# Antibody Fv replacements against a Streptomyces termitum SH3b domain-containing protein

The target is an SH3b domain-containing protein from Streptomyces termitum, possibly a single domain of it.

Target sequence: MAVKYYPVAPGYRLNVRSGPGTHYPVVRVLAEGATVPVHCQKPGEWVTGPYGTSCVWDSIGAGQYVSDSYVRTGSDGYVAPRCA

Starting Fv, with heavy chain (HC) and light chain (LC) each numbered sequentially: VH: EVKLHQSGAELVNPGASVKISCKAPGYISSKLYIEWVKQRPGHGLEWIGEILVRNGVTNYNEKFKDKATFTADTSSNTAYMQLSSLTSDDSAVYYCAKDYISYWGQGTTVTVSS VL: DIELTQSPSSMYASLGERVTITCKASQDVYSLFNWFQQKPGKSPKTLIYHTDDLMDGVPSRFSGSGSGQDYSLIISSLEFEDMGIYYCLQFYDTLKTFGGGTKLELK

Predicted starting complex, target first:
């Protein structure tokens, strides 16, 4: 089963963190209109974004995490496996 | 089981307005967008736009920006599309959909009298 | 706008035949791509979500594939009930666009 891509909420730039929280360093910034691969998901810091408040973080690559409250997955829950 | 329920058919005069409802039953994600699609014979399918039910944020196809207005009622999980200044070109079947147009309503036929 | 060029526009096929319908996007759409079927007088029914995910209740003879700009819907063995019009959709862009449709008729 291939990794699925999901769009970031329309109109938002989005910080990519080295871990599942805003206290982790920003490693890059996604431009408006970005689409991300969601490899796995895990709980982390609670963040409020365009889709409400969530503790779910999406791994989009090695050492790369975004808050699920900015990702248009269509679900409040998990759409990918839990991270190890 | 994931059925979107639309309001019934409308027969209307030119220049009038019509408001179509679309209700999403059951538990609804905070990420629920309701999307609207127009279908006319010979013109295929056209995406009109969408609304995020949670907070009312909209995205319109520029082609329809002056024709359609979206609203939503979060307490009833119902979205509305108002079509204004109706002409015969607005006669069509209008669908609502959710989850990136993966689940479709039954459609609402709007007929604008000639 | 991202244009979807769907081929063929119509076709005849025999029961049991393998049917392939293709859709080419004017740019990479990152597999954010759906297929749906519509029968006369009915609302569309989504068959394939996200390029290759079969929707619940859709027969296993339907499958999807593709990446980048090129996507396909495959019916492994045509059944009488599969007659209708098939459409593709990209949802990579905020502005969603549809293919022109493929009318599938029994030979």

Every structure here, and every gain or loss in binding, is computed rather than measured.

## Step 1: HC L52P and LC D53E/Y92T

This combination is predicted to weaken binding greatly. In the parent, here the starting Fv, HC L52 rests against target Y51, LC D53 forms a salt bridge with target K4, and LC Y92 lies against target T35. The variant cannot be placed reliably, so its contacts are unknown. Glutamate keeps the charge, while proline constrains the backbone and threonine removes a ring, but their effects cannot be separated.

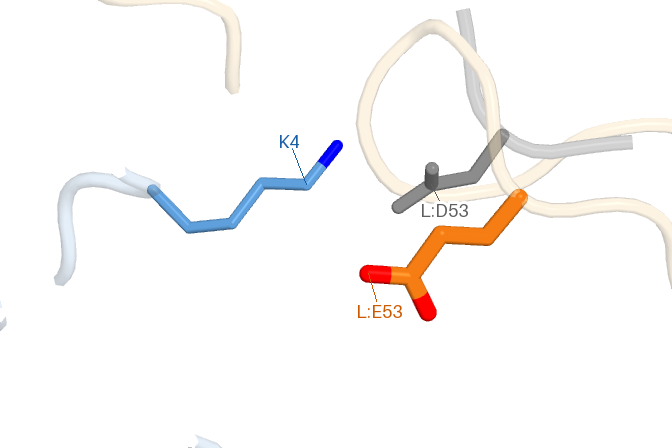
LC D53E beside target K4, with the old side chain gray, the new one orange and target residues blue. Throughout, dashed lines are the polar contacts of just the one model drawn; the text goes by what most predictions agree on, which may be fewer bonds.

## Step 2: HC L52F

Predicted binding is sharply reduced by HC L52F alone. The leucine in CDR-H2 touches target Y51, and with phenylalanine no dependable binding mode emerges. An aromatic ring is a reasonable partner for tyrosine, so the contacts do not explain the loss in this parent.

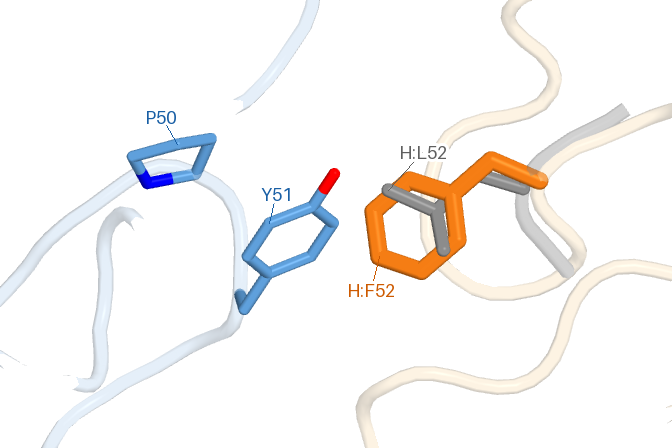
HC L52F with target P50 and Y51.

## Step 3: HC S29F/Y33F and LC D53E

Together these are predicted to impair binding severely, and the variant's position is uncertain. In the parent, HC S29 hydrogen-bonds to target D76, while HC Y33 hydrogen-bonds to target Y51 and lies against both Y51 and R72. Each phenylalanine removes a hydroxyl, which may be costly. LC D53E also lengthens the partner of target K4, so no single replacement can be blamed.

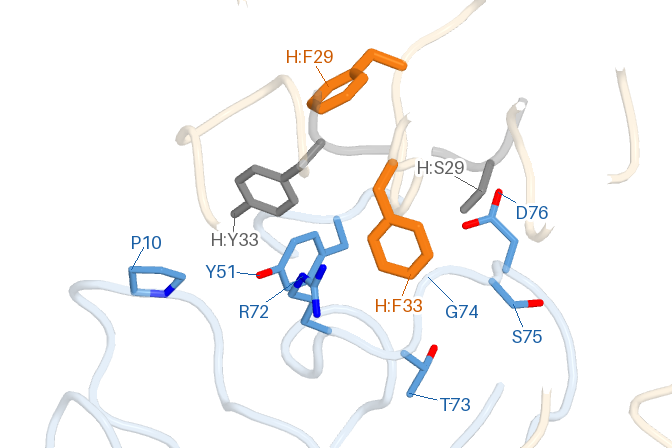
HC Y33F and S29F among target residues including Y51, R72 and D76.

## Step 4: HC L52V

Valine at HC 52 is predicted to weaken binding by a wide margin. The complex is too uncertain to show what becomes of the leucine's contact with target Y51. A shorter, beta-branched side chain might not reach that ring. Since the larger phenylalanine also fares poorly, this parent seems sensitive to shape here.

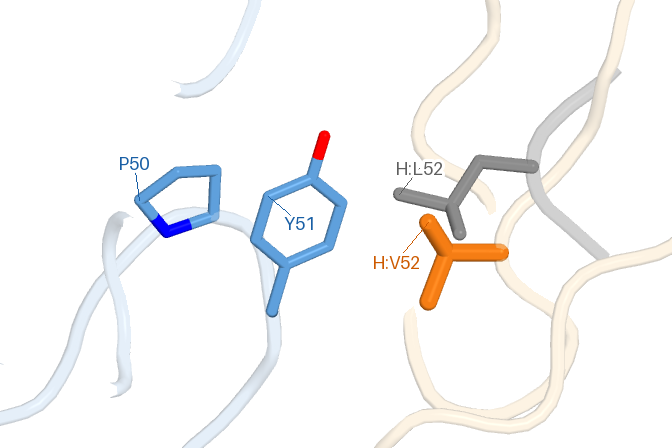
HC L52V next to target P50 and Y51.

## Step 5: HC K31N/Y33W/Y100W

Predicted binding drops steeply with this set, and no credible pose remains. In the parent, HC K31 forms a salt bridge with target D68, hydrogen-bonds to T73 and the backbone of D68 and V71, and lies along Y51, G74 and S75. Asparagine has neither its charge nor its reach. HC Y33 and HC Y100 both touch target R72, where tryptophans might crowd the fit.

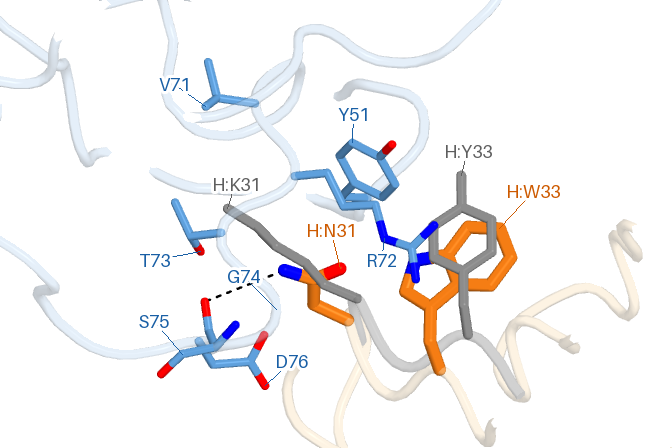
HC K31N and Y33W with target Y51 and the stretch from V71 to D76.

## Step 6: HC Y33E

On its own, HC Y33E is predicted to impair binding heavily. Glutamate could in principle pair with target R72, but the variant has no trustworthy placement. The tyrosine offers a broad face to target Y51 and R72, plus a hydrogen bond to Y51, and a negative charge is apparently no substitute.

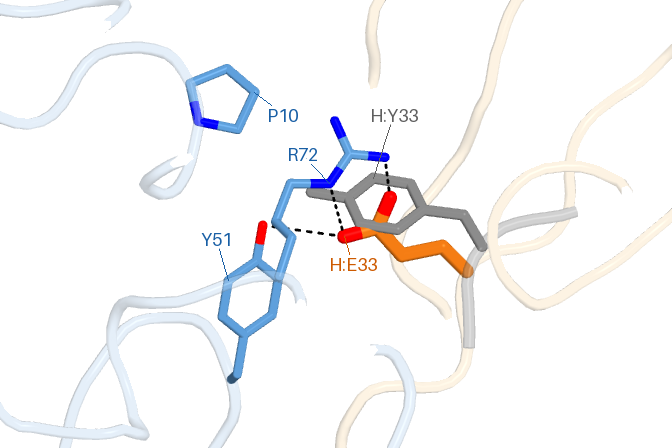
HC Y33E near target P10, Y51 and R72.

## Step 7: HC Y33K/L52M and LC Y30Q

Here predicted binding is much reduced, with the docking left unresolved. HC Y33 and HC L52 both meet target Y51 in the parent, whereas LC Y30 only grazes target Y5. Lysine removes the ring at HC 33 and could put a positive charge near target R72. That is a plausible cause, though the other replacements may contribute.

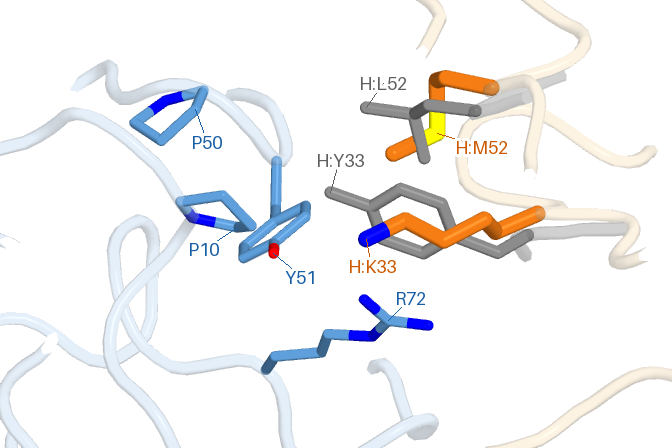
HC Y33K and L52M laid onto the parent's pose, with target P10, P50, Y51 and R72.

## Step 8: HC K31P/Y33N and LC D52N

These replacements are predicted to weaken binding, and the Fv adopts a different pose. HC P31 keeps none of the lysine's network around target D68. HC N33 touches target P10 instead of Y51 and R72, and LC N52 gives up the aspartate's salt bridge with target K4 without finding a lasting partner. Losing several anchors at once probably explains the move.

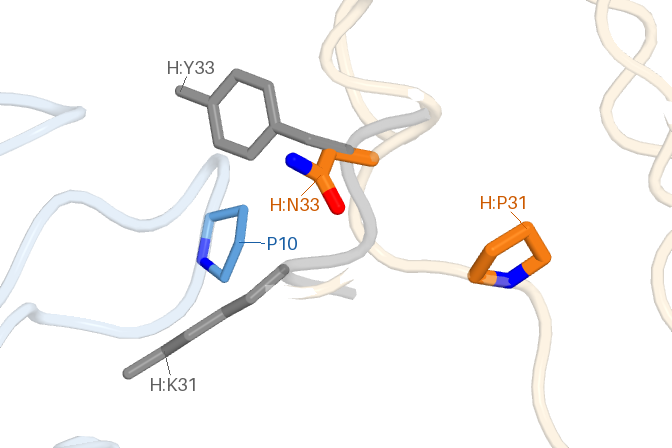
HC K31P and Y33N near target P10, with the old binder laid onto the new pose.

## Step 9: HC R54I

A large loss in predicted binding follows HC R54I. The arginine hydrogen-bonds to the backbone of target P50 and leans on Y51, while isoleucine makes no persistent contact. Elsewhere, LC L32 loses touch with target P7. A short hydrocarbon side chain cannot donate a hydrogen bond, which may account for part of the loss.

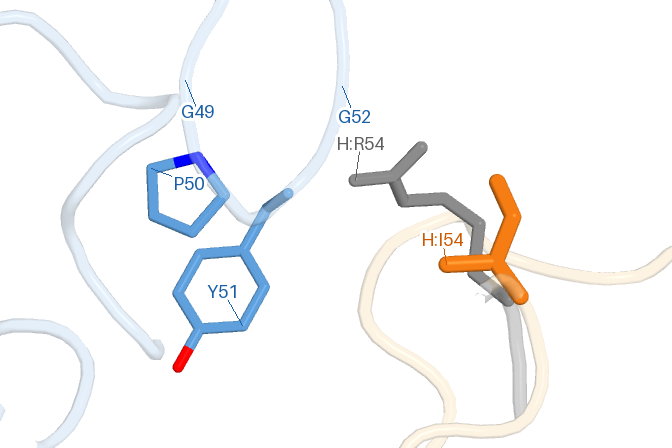
HC R54I beside the target loop from G49 to G52.

## Step 10: HC Y100F

HC Y100F is predicted to strengthen binding, and the variant becomes the parent. The CDR-H3 ring still sits against target P7 and R72, but the tyrosine's hydrogen bonds to the R72 side chain and backbone are gone. LC L32 also loses its contact with target P7. The ring appears to be what matters. Perhaps the hydroxyl costs more to desolvate than its bonds repay, but the contacts alone do not explain the gain.

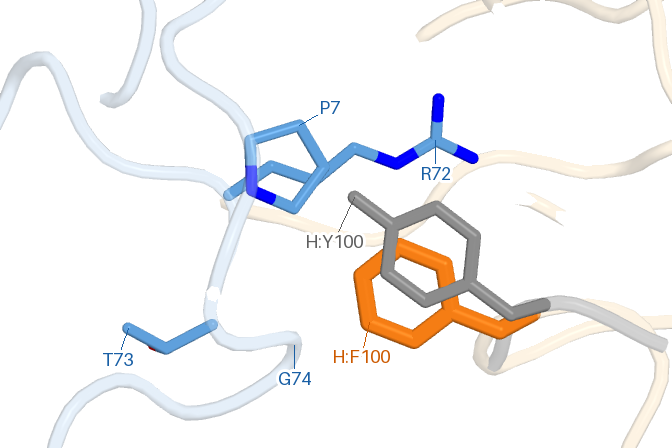
HC Y100F with target P7, R72, T73 and G74.

## Step 11: HC S30K and LC S31N/L32Q

Predicted binding is improved, and all three replacements carry forward. HC S30 hydrogen-bonds through its side chain to target D76 and also bonds to the backbone of target Y51. The lysine instead reaches the backbone of target T53 and lies along D76, keeping its own backbone bond to D76.

LC Q32 preserves the leucine's contact with target Y5 and adds hydrogen bonds to the Y5 backbone and T35, suggesting that an amide suits this strand edge. Neither serine nor asparagine at LC 31 holds a stable contact. LC Y30 gains target T35, while LC H50 and LC D52 lose polar links to target K4, and LC T94 leaves target P10. The gain belongs to the set as a whole.

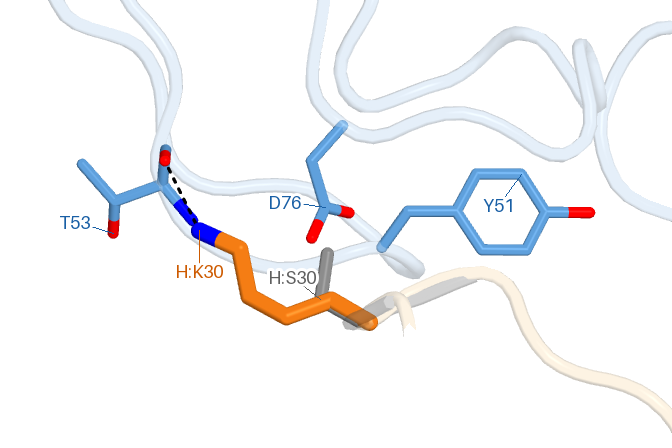
HC S30K with target Y51, T53 and D76.

## Step 12: HC K31N/R54W and LC Q32F

This trio is predicted to impair binding drastically, leaving no reliable model of the complex. It removes the HC K31 salt bridge with target D68, the HC R54 hydrogen bond to the target P50 backbone, and the LC Q32 amide that bonds to target Y5 and T35. The added rings presumably cannot make up for these polar contacts.

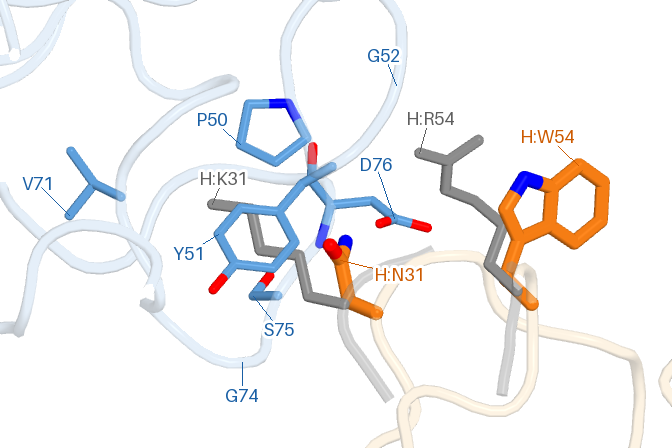
HC K31N and R54W laid onto the parent's pose, with target residues including P50, Y51, V71 and D76.

## Step 13: HC L52F/N59R and LC Y92R

The combination is predicted to improve binding and becomes the new parent. HC F52 takes over the leucine's contact with target Y51, and LC R92 touches target T35 as the tyrosine does. HC N59 only brushes target P10, whereas the arginine sits near target R72, a pairing that would normally repel.

The benefit may arise elsewhere. HC F100 gains target Y6, and LC N31 now touches target A2 and hydrogen-bonds to the V3 backbone, although LC Y30 and LC Q32 lose their links to target T35. HC L52F alone is strongly unfavorable in step 2, so its effect evidently depends on the surrounding sequence.

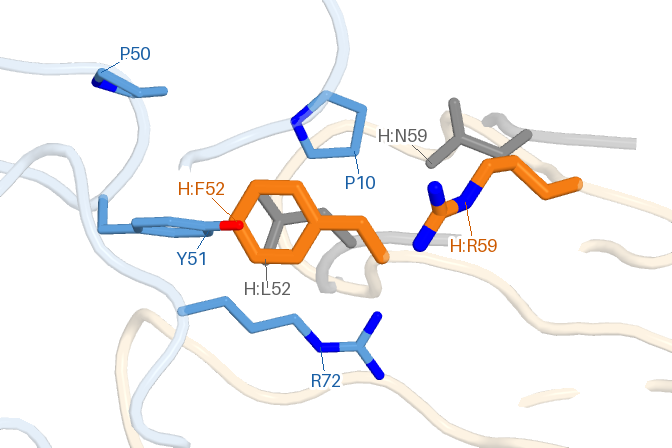
HC L52F and N59R with target P10, P50, Y51 and R72.

## Step 14: HC S29F/K30S and LC Q32I

Predicted binding is greatly reduced, and the variant's orientation is unclear. In the parent, HC S29 hydrogen-bonds to target D76, HC K30 lies against target Y51 and D76, and LC Q32 bonds to the target Y5 backbone. Phenylalanine and isoleucine cannot supply those side-chain bonds. Serine at HC 30 is compatible with the starting pose, so the hydrophobic replacements are the likelier suspects.

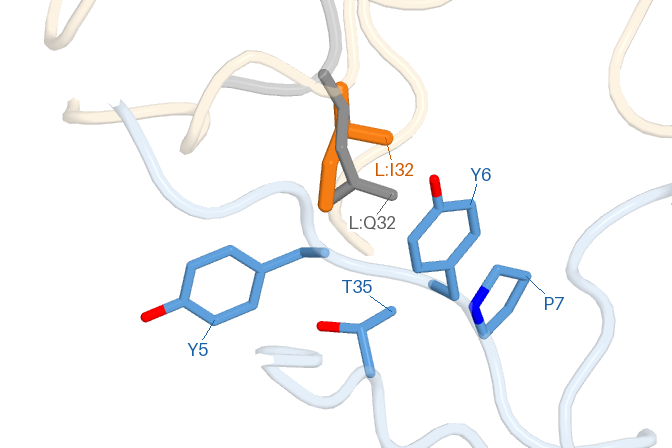
LC Q32I beside target Y5, Y6, P7 and T35.

## Step 15: HC K31V/R54W and LC D53Y

These changes are predicted to weaken binding markedly, with no convincing pose. Valine cannot reproduce the HC K31 network, and tyrosine removes the charge that LC D53 uses to pair with target K4. HC R54 only skims target P50 and G52 in this parent, so the lost salt bridges seem the more obvious cause, though neither is tested alone.

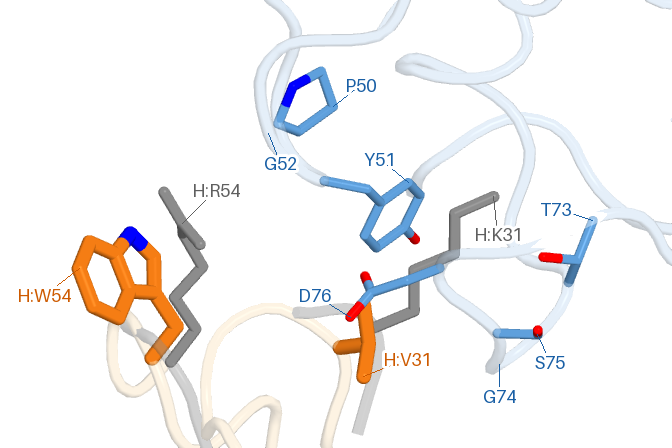
HC K31V and R54W with target P50 to G52 and T73 to D76.

## The resulting design

The best design comes from step 13 and carries HC S30K/L52F/N59R/Y100F and LC S31N/L32Q/Y92R. Its predicted binding is far stronger than that of the starting Fv, and its interface is modelled with confidence.

Final sequence: VH: EVKLHQSGAELVNPGASVKISCKAPGYISKKLYIEWVKQRPGHGLEWIGEIFVRNGVTRYNEKFKDKATFTADTSSNTAYMQLSSLTSDDSAVYYCAKDFISYWGQGTTVTVSS VL: DIELTQSPSSMYASLGERVTITCKASQDVYNQFNWFQQKPGKSPKTLIYHTDDLMDGVPSRFSGSGSGQDYSLIISSLEFEDMGIYYCLQFRDTLKTFGGGTKLELK

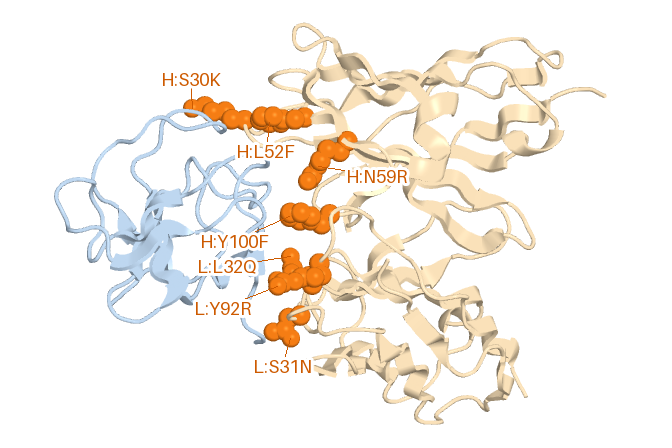
The whole final complex, with the target pale blue, the binder pale orange and the side chains that differ from the start as orange spheres.

## What this target wants from a binder

Around target Y51 and R72, the predictions favor tyrosine at HC 33 and phenylalanine at HC 100, with HC E35 and HC E50 balancing the arginine's charge. They also favor a long, positive HC K31 reaching target D68, and hydrogen-bond donors at HC Y27 and HC S29 facing target D76. Every variant replacing HC Y33 or HC K31 fares worse, although only HC Y33E tests either position alone.

Along the target's N-terminal stretch, the favored design offers an acidic LC D53 to K4, and polar LC N31, Q32, H50 and D52 to the exposed backbone. Support for the two amides comes only from combined replacements.

The predictions argue against trading these polar contacts, or HC R54, for hydrophobic side chains, and against placing a charge at HC 33. HC 52 needs a hydrophobic partner for target Y51, with leucine preferred in the starting Fv and phenylalanine accepted only alongside other changes.